# Reading an antibody interface with an ArsR family regulator

A proline sits in a surface loop of the target, its rigid, nonpolar ring right beside a negatively charged glutamate. The target is a bacterial ArsR family transcriptional regulator, and the binder is an antibody Fv.

Target sequence: MELSMTHNLTDPMIEEVSGLFSALGDISRLKVLRTLLNASEPLSQGAVAKKAGLNQANASKHLSCLVRSGLVKRDPDGNTVYYSLVQPLVSNLCDLVCGHVSSRAKSTYQALR

Starting design: VH: QVQLQESGPGLVKPSETLSLTCTVSGFSVSDYSLHWVRQAPGKGLEWLGVIEPAGYIYYNTPFTSRLTISVDTSKNQFSLKLSSVTAADTAVYYCARQTVLALAHWGQGTLVTVSS VL: EIVLTQSPDFQSVTPKEKVTITCRASQSVGYSLHWYQQKPDQSPKLLIKHANKLESGIPSRFSGSGSGTDFTLTINSLEAEDAATYYCQQYYDVLSTFGQGTKLEIK

Folding the sequences together gives this model.
Amino acid sequence: MELSMTHNLTDPMIEEVSGLFSALGDISRLKVLRTLLNASEPLSQGAVAKKAGLNQANASKHLSCLVRSGLVKRDPDGNTVYYSLVQPLVSNLCDLVCGHVSSRAKSTYQALR
Amino acid sequence: QVQLQESGPGLVKPSETLSLTCTVSGFSVSDYSLHWVRQAPGKGLEWLGVIEPAGYIYYNTPFTSRLTISVDTSKNQFSLKLSSVTAADTAVYYCARQTVLALAHWGQGTLVTVSS
Amino acid sequence: EIVLTQSPDFQSVTPKEKVTITCRASQSVGYSLHWYQQKPDQSPKLLIKHANKLESGIPSRFSGSGSGTDFTLTINSLEAEDAATYYCQQYYDVLSTFGQGTKLEIK
Repeated sequence: MELSMTHNLTDPMIEEVSGLFSALGDISRLKVLRTLLNASEPLSQGAVAKKAGLNQANASKHLSCLVRSGLVKRDPDGNTVYYSLVQPLVSNLCDLVCGHVSSRAKSTYQALR
Repeated sequence: QVQLQESGPGLVKPSETLSLTCTVSGFSVSDYSLHWVRQAPGKGLEWLGVIEPAGYIYYNTPFTSRLTISVDTSKNQFSLKLSSVTAADTAVYYCARQTVLALAHWGQGTLVTVSS
Repeated sequence: EIVLTQSPDFQSVTPKEKVTITCRASQSVGYSLHWYQQKPDQSPKLLIKHANKLESGIPSRFSGSGSGTDFTLTINSLEAEDAATYYCQQYYDVLSTFGQGTKLEIK
């Protein structure tokens, strides 16, 4: 077994991690996450759709996927459901991944000059 | 009408397991995130943990080895078990329902005393 | 763990005065900060959600402000019934925490 003891990547853990990253592998879902990252409060599905530039059906589908994946919380209040991020997980992931992508883009640009 | 009511023994012996049940009405336990919070006599509020509709459970760090939160959808109840209790676990225990990340609905609380 | 530190711990206040209670977070919690009132022998009662949103049924003399690490609860014209202990709560982190509380008493 070549896995680090600090990561404990058992087969069940790999299945869970795969599901999580698959949820992040969609442009429209990333727009939903960005919308929630920039919000100062939990947002209704309608507000998410409007701010993310998605129709209601697409916003609903992507929010449901993100909830099942453990990246977004779903909070009903009467007839309206509100959504917010699971934190600090999502912010930390975005900081790491966006930082890496930016570094790589900068290196590519410099190499092509 | 949303209501939450804690129930369980008022007295628990040291080293035993504290077991409480929150019975709810006006909503289904499967639809909302549900919290346990406690307050030692004369002290502040201490957050213990939450169970979410999807089944995710989060425990406050000092309690991860002793605390179990569970739900019984058929009885519309959720429960707390705290093992290996000491006098430091003497407190009023509250159940609460989350609404848009805030704890808008609380039970009346039940005092549990840990004493021989 | 996100630690919330309230100031003051205790304050003796006169009716009709403006009262300000602060809550400072050890790291940013955005707007995910809520305020509760607890009167003796009662359950906590939600006052303010998301830093500055007044809960339905709460008198308009209560208001909240701030974001990030510094938050304030204000009672603009204190009434005798406002004698209570006040708590802030963060729920930015999946592991929520409460401040230590601020007790207000009437002179």

All structures here are computer models, and every effect on binding is predicted from them, not measured.

Binder residues carry H: for the heavy chain or L: for the light chain, and residues without a prefix belong to the target. Numbering runs sequentially along each chain rather than following an antibody scheme. Each mutant is made from, and compared with, the best design so far, called the reference.

## 1. L:Tyr92Lys

Q: L:Tyr92, in CDR-L3, rests against Gln87 and Pro88 in a target loop. What happens when lysine takes its place?

A: Predicted affinity falls sharply, and the starting design remains the reference. The mutant has no reliable modelled pose, so its contacts are unknown. A flexible, charged chain probably cannot replace the broad face of the ring.

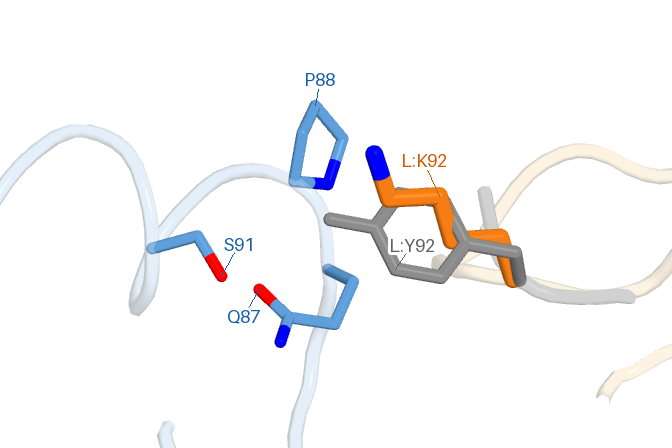
L:Tyr92Lys laid onto the earlier design's pose, with the old side chain in gray, the new one in orange, and target residues Gln87, Pro88 and Ser91 in blue. Dashes in these pictures mark polar contacts in a single prediction; the text goes by what most predictions agree on, which may be fewer bonds.

## 2. L:Tyr31Arg

Q: In CDR-L1, L:Tyr31 lies against Ser40. How does arginine fare here?

A: The mutant is a better predicted binder and becomes the reference. L:Arg31 hydrogen-bonds to Ser40 and forms a salt bridge with Glu41. A long, positive side chain appears to suit this polar, acidic stretch of loop.

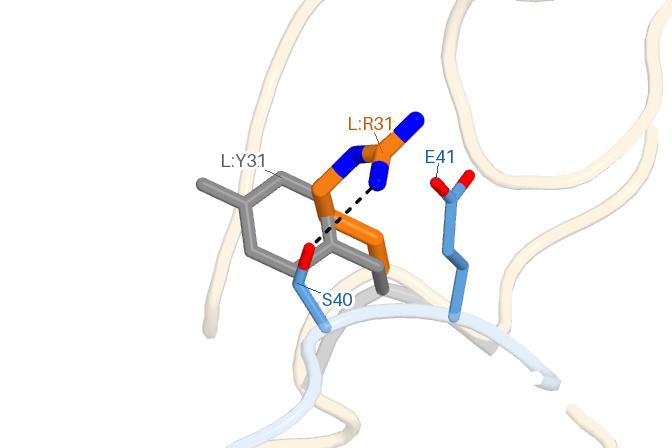
L:Tyr31Arg beside target residues Ser40 and Glu41.

## 3. L:Tyr92Val

Q: Can valine, compact and nonpolar, stand in for L:Tyr92 against Gln87 and Pro88?

A: The substitution is predicted to be strongly deleterious and is dropped. The antibody cannot be placed on the target with confidence. Valine adds no charge, so the fault it shares with lysine is plausibly the missing ring.

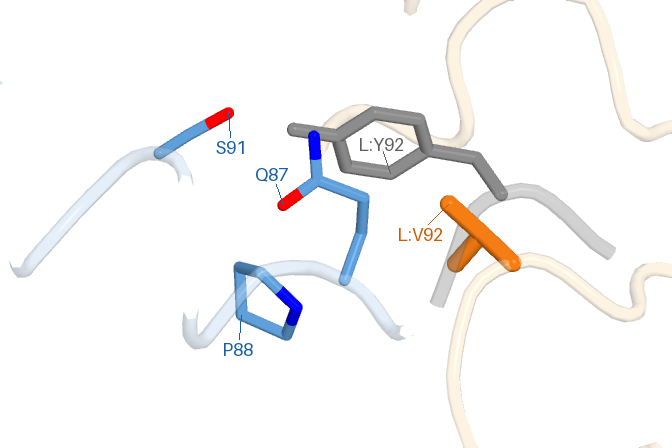
L:Tyr92Val with the target's Gln87, Pro88 and Ser91.

## 4. H:Leu101Thr

Q: H:Leu101, in CDR-H3, touches Pro42 while its backbone hydrogen-bonds to Asp75. What does threonine do to this arrangement?

A: It gives a far poorer predicted binder, and leucine stays. No dependable pose emerges. Threonine is shorter and more polar, and may be unable to cover the proline ring as leucine does.

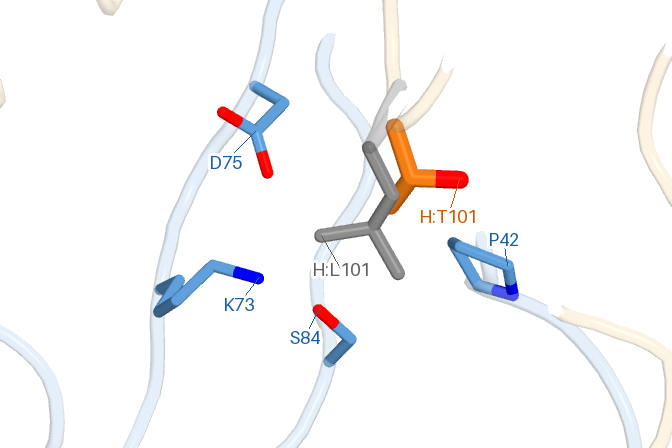
H:Leu101Thr among target residues Pro42, Lys73, Asp75 and Ser84.

## 5. L:Val94Leu

Q: L:Val94, in CDR-L3, meets Val86 and shares a backbone-to-backbone hydrogen bond with Gln87. What follows from leucine, one carbon larger?

A: Predicted affinity falls steeply, so the reference stands. The model settles on no trustworthy arrangement. Where the backbones run this close, leucine's longer, differently branched shape may not fit.

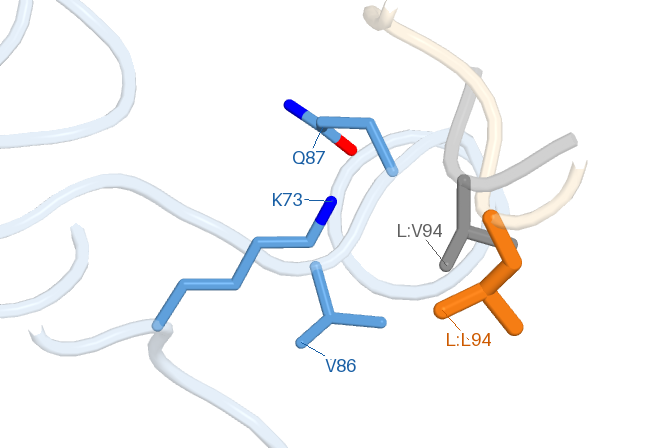
L:Val94Leu near the target's Lys73, Val86 and Gln87.

## 6. H:Tyr32Trp

Q: H:Tyr32, in CDR-H1, leans on Pro76. Does the larger ring system of tryptophan make a difference?

A: The substitution is predicted to be neutral and is not carried forward. Tryptophan leans on the same proline, which suggests that tyrosine already covers the useful surface.

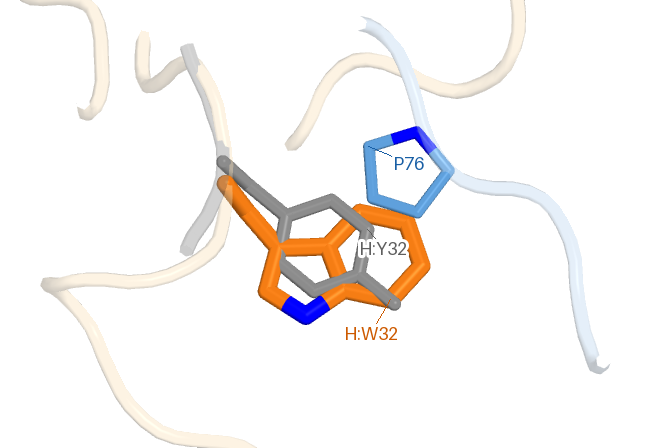
H:Tyr32Trp next to target residue Pro76.

## 7. L:Lys53Arg

Q: L:Lys53, in CDR-L2, forms a salt bridge with Glu41. What if arginine supplies the charge?

A: Predicted affinity is essentially unchanged, and lysine is retained. Arginine keeps the salt bridge and also packs against Glu41. The positive charge seems to count for more than the group that carries it.

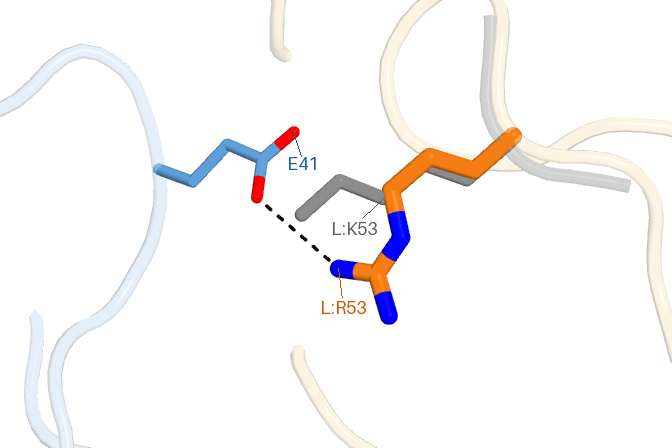
L:Lys53Arg with target residue Glu41.

## 8. H:Tyr56Phe

Q: H:Tyr56, in CDR-H2, lies on Gly70 and hydrogen-bonds to the backbone of Arg68 and Gly70. What is the effect of phenylalanine, which lacks the hydroxyl?

A: Predicted affinity rises, making this mutant the reference. The hydrogen bonds are gone, and the ring packs against both Arg68 and Gly70. A hydroxyl must shed water to enter an interface, and its bonds here may not have repaid that cost.

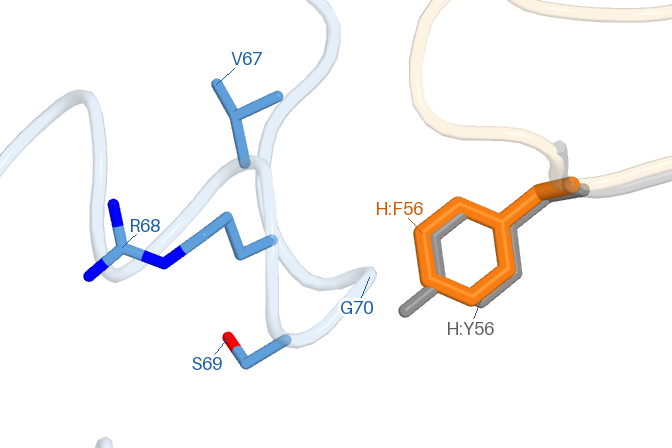
H:Tyr56Phe alongside the target's Val67, Arg68, Ser69 and Gly70.

## 9. L:Tyr92Ser

Q: Serine offers a hydroxyl on a very short side chain. How does it compare with L:Tyr92, which contacts Gln87 and Pro88?

A: This is a much poorer predicted binder, and it is set aside. Serine only grazes Gln87. Elsewhere H:Phe56 gains contact with Ser69 and L:Tyr91 hydrogen-bonds to Lys73, without making up the loss. Lysine, valine and serine together point to a need for tyrosine's large, flat side chain.

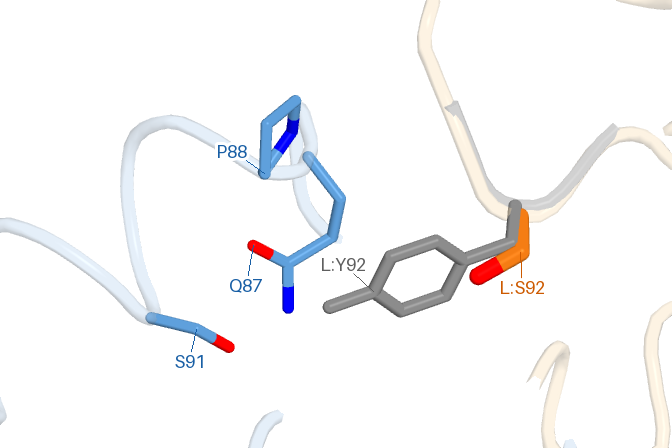
L:Tyr92Ser near target residues Gln87, Pro88 and Ser91.

## 10. L:Ser32Tyr

Q: L:Ser32, in CDR-L1, has no consistent contact with the target. What comes of putting a bulky tyrosine there?

A: The substitution is predicted to be beneficial and joins the reference. Tyrosine lies along Ser40, Glu41 and Pro42 and hydrogen-bonds to the Glu41 backbone. Its neighbour L:Arg31 gains packing and a backbone-to-backbone hydrogen bond with Ser40 and re-forms its salt bridge with Glu41, while L:Tyr92 loses touch with Pro88. The larger residue probably fills a gap between CDR-L1 and the target.

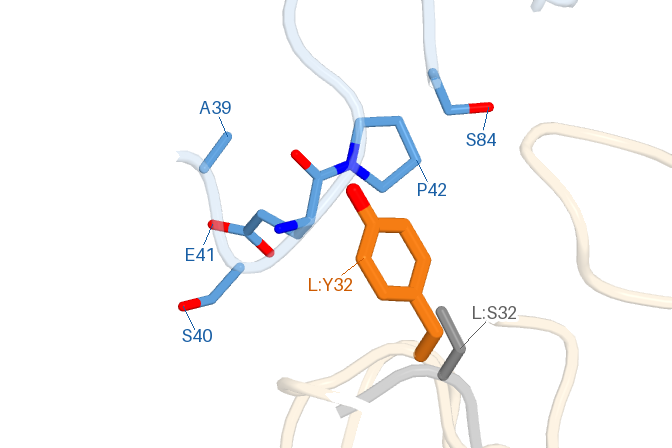
L:Ser32Tyr with the target's Ala39, Ser40, Glu41, Pro42 and Ser84.

## 11. L:Val94Asp

Q: L:Val94 sits against Val86 and pairs its backbone with that of Gln87. How does a negatively charged aspartate perform?

A: Predicted affinity falls, and valine is kept. Aspartate preserves those contacts, adds a salt bridge with Lys73, packs against Gln87 and makes a further hydrogen bond to its backbone. The contacts alone do not explain the result, though the cost of partly burying a charge might.

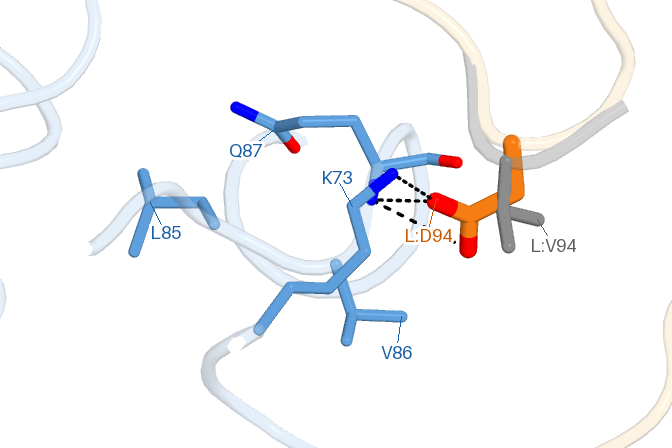
L:Val94Asp among target residues Lys73, Leu85, Val86 and Gln87.

## 12. H:Leu101Tyr

Q: H:Leu101 covers Pro42 and bonds through its backbone to Asp75. What happens with a larger, aromatic tyrosine?

A: The change is predicted to be severely deleterious, leaving the reference as it was. Tyrosine retains leucine's contacts, packs against Lys73, Asp75 and Ser84, and hydrogen-bonds to Ser84 and to the backbone of Lys73 and Ser84. L:Tyr32 also reaches Ser84. These added contacts do not account for the loss. Taken with threonine, the result suggests a space suited to a medium-sized, nonpolar side chain.

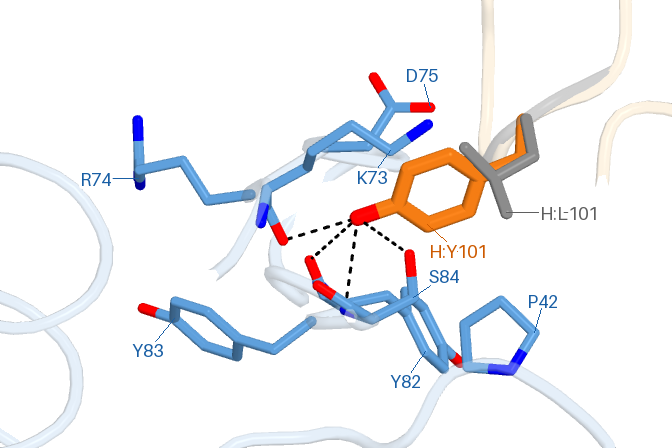
H:Leu101Tyr with target residues including Pro42, Lys73, Asp75 and Ser84.

## 13. L:Tyr32Arg

Q: L:Tyr32 spans Ser40, Glu41 and Pro42 and bonds to the Glu41 backbone. What if it becomes arginine?

A: Predicted affinity stays about level, and tyrosine remains. Arginine hydrogen-bonds to the Leu85 backbone instead. L:Tyr92 regains Pro88, while L:Arg31 loses its packing and backbone bond with Ser40 and its salt bridge with Glu41. One set of interactions apparently offsets the other.

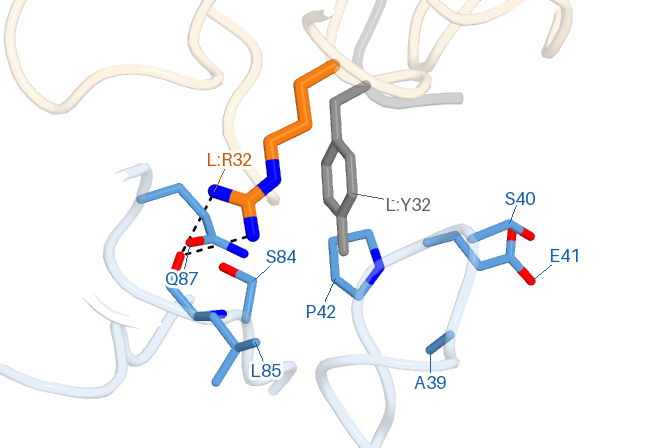
L:Tyr32Arg with target residues including Ser40, Glu41, Pro42 and Leu85.

## 14. L:Tyr32Phe

Q: L:Tyr32 has both its packing from Ser40 to Pro42 and its hydrogen bond to the Glu41 backbone. What does a change to phenylalanine bring?

A: The mutant is about as good a predicted binder, so the reference is unchanged. Phenylalanine keeps the packing without the hydrogen bond, which therefore looks dispensable. What tyrosine, phenylalanine and arginine share may simply be enough length to reach the target.

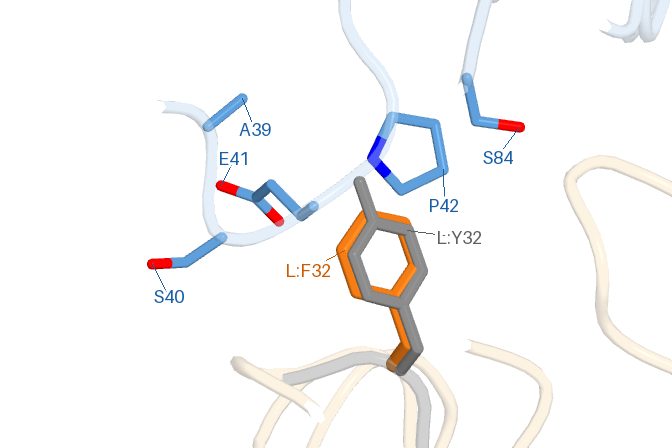
L:Tyr32Phe beside the target's Ala39, Ser40, Glu41, Pro42 and Ser84.

## 15. L:Gly30Lys

Q: L:Gly30, in CDR-L1, only brushes Ser40. How does the design respond to lysine in place of this flexible residue?

A: Predicted affinity rises, and the mutant takes over as the reference. Lysine packs against Ser40 and hydrogen-bonds to the backbone of Leu37 and Ala39. Here a target helix gives way to a loop, likely leaving carbonyl oxygens free to meet a positive amino group.

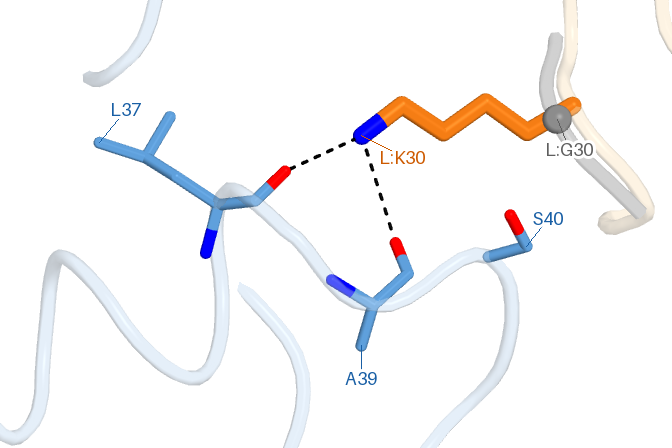
L:Gly30Lys near target residues Leu37, Ala39 and Ser40.

## 16. H:Tyr58Ile

Q: H:Tyr58, in CDR-H2, makes only glancing contact with Gly70 and Val86. What does isoleucine do there?

A: The result is a poorer predicted binder, which is not kept. Isoleucine finds no consistent partner on the target, and L:Tyr92 loses a hydrogen bond that it makes to Ser91 in the reference. H:Tyr58 may help to hold neighbouring binder loops in position.

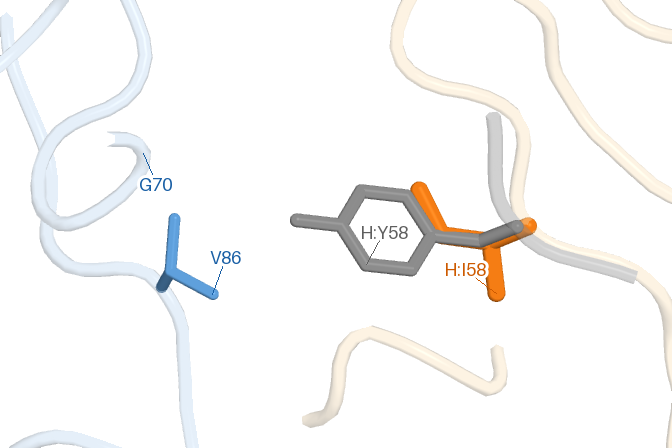
H:Tyr58Ile with the target's Gly70 and Val86.

## 17. H:Val100Arg

Q: H:Val100, in CDR-H3, nestles among Pro42, Asp77 and Tyr82, with its backbone bonded to Asp75. How does arginine fare near these aspartates?

A: It is predicted to be neutral, and valine stays. Arginine keeps the backbone bond and the packing with Asp77 and Tyr82, but leaves Pro42 and forms no salt bridge. H:Phe56 also loses contact with Arg68, and L:Arg31 its salt bridge with Glu41. The contacts do not show what offsets these losses.

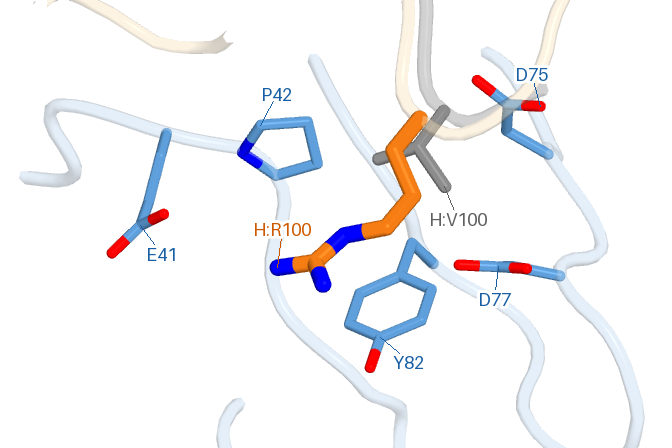
H:Val100Arg among target residues Glu41, Pro42, Asp75, Asp77 and Tyr82.

## 18. H:Tyr58Val

Q: What happens when valine replaces H:Tyr58, which skims Gly70 and Val86?

A: The substitution is predicted to be deleterious, and tyrosine is retained. Like isoleucine, valine makes no lasting contact with the target. Both results suggest that the ring supplies reach or support that a short, branched side chain lacks.

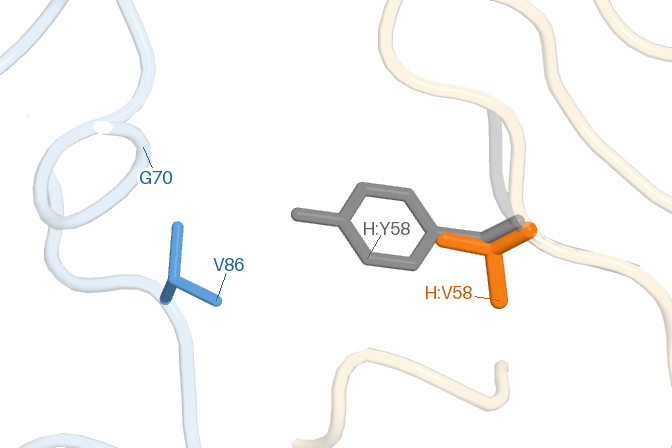
H:Tyr58Val near target residues Gly70 and Val86.

## The resulting design and what the target favors

The best design overall is mutant 15, which carries H:Tyr56Phe + L:Gly30Lys + L:Tyr31Arg + L:Ser32Tyr. It is a far better predicted binder than the start, and its interface is modelled with confidence.

Final design: VH: QVQLQESGPGLVKPSETLSLTCTVSGFSVSDYSLHWVRQAPGKGLEWLGVIEPAGFIYYNTPFTSRLTISVDTSKNQFSLKLSSVTAADTAVYYCARQTVLALAHWGQGTLVTVSS VL: EIVLTQSPDFQSVTPKEKVTITCRASQSVKRYLHWYQQKPDQSPKLLIKHANKLESGIPSRFSGSGSGTDFTLTINSLEAEDAATYYCQQYYDVLSTFGQGTKLEIK

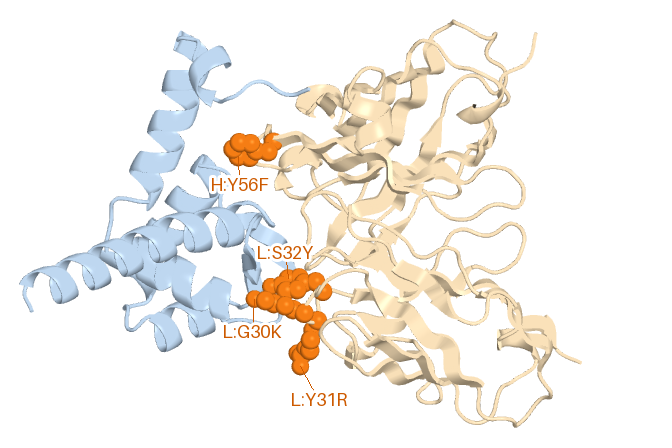
The whole final complex, with the target in pale blue, the binder in pale orange, and side chains that differ from the start as orange spheres.

Along the target stretch from Leu37 to Pro42, the predictions favor reach and positive charge. L:Lys30 bonds to the target backbone, while L:Arg31 and L:Lys53 pair with Glu41, and arginine does about as well as L:Lys53. A large side chain is preferred at the position of L:Tyr32, where phenylalanine and arginine are comparable alternatives.

At Pro42 and the nearby target strands, they favor the medium-sized, nonpolar H:Leu101. Its backbone bonds to Asp75, as does that of the more tolerant H:Val100. H:Tyr32 covers Pro76, with no predicted gain from a larger ring. H:Gln98 on Asp75, H:Thr99 on Asp77, H:Glu52 on Lys73 and L:His50 on Pro42 also belong to the interface, but their preferences are untested.

Around Arg68 and Gly70, the predictions favor the plain ring of H:Phe56, with H:Tyr58 kept nearby. From Val86 to Ser91, they favor the aromatic L:Tyr92 and the compact L:Val94, whose backbone pairs with Gln87.

They argue against removing the ring of L:Tyr92 or H:Tyr58, enlarging or charging L:Val94, and exchanging H:Leu101 for a small polar or bulky aromatic residue. At those last two positions, even a mutant with more modelled contacts can be a poorer predicted binder.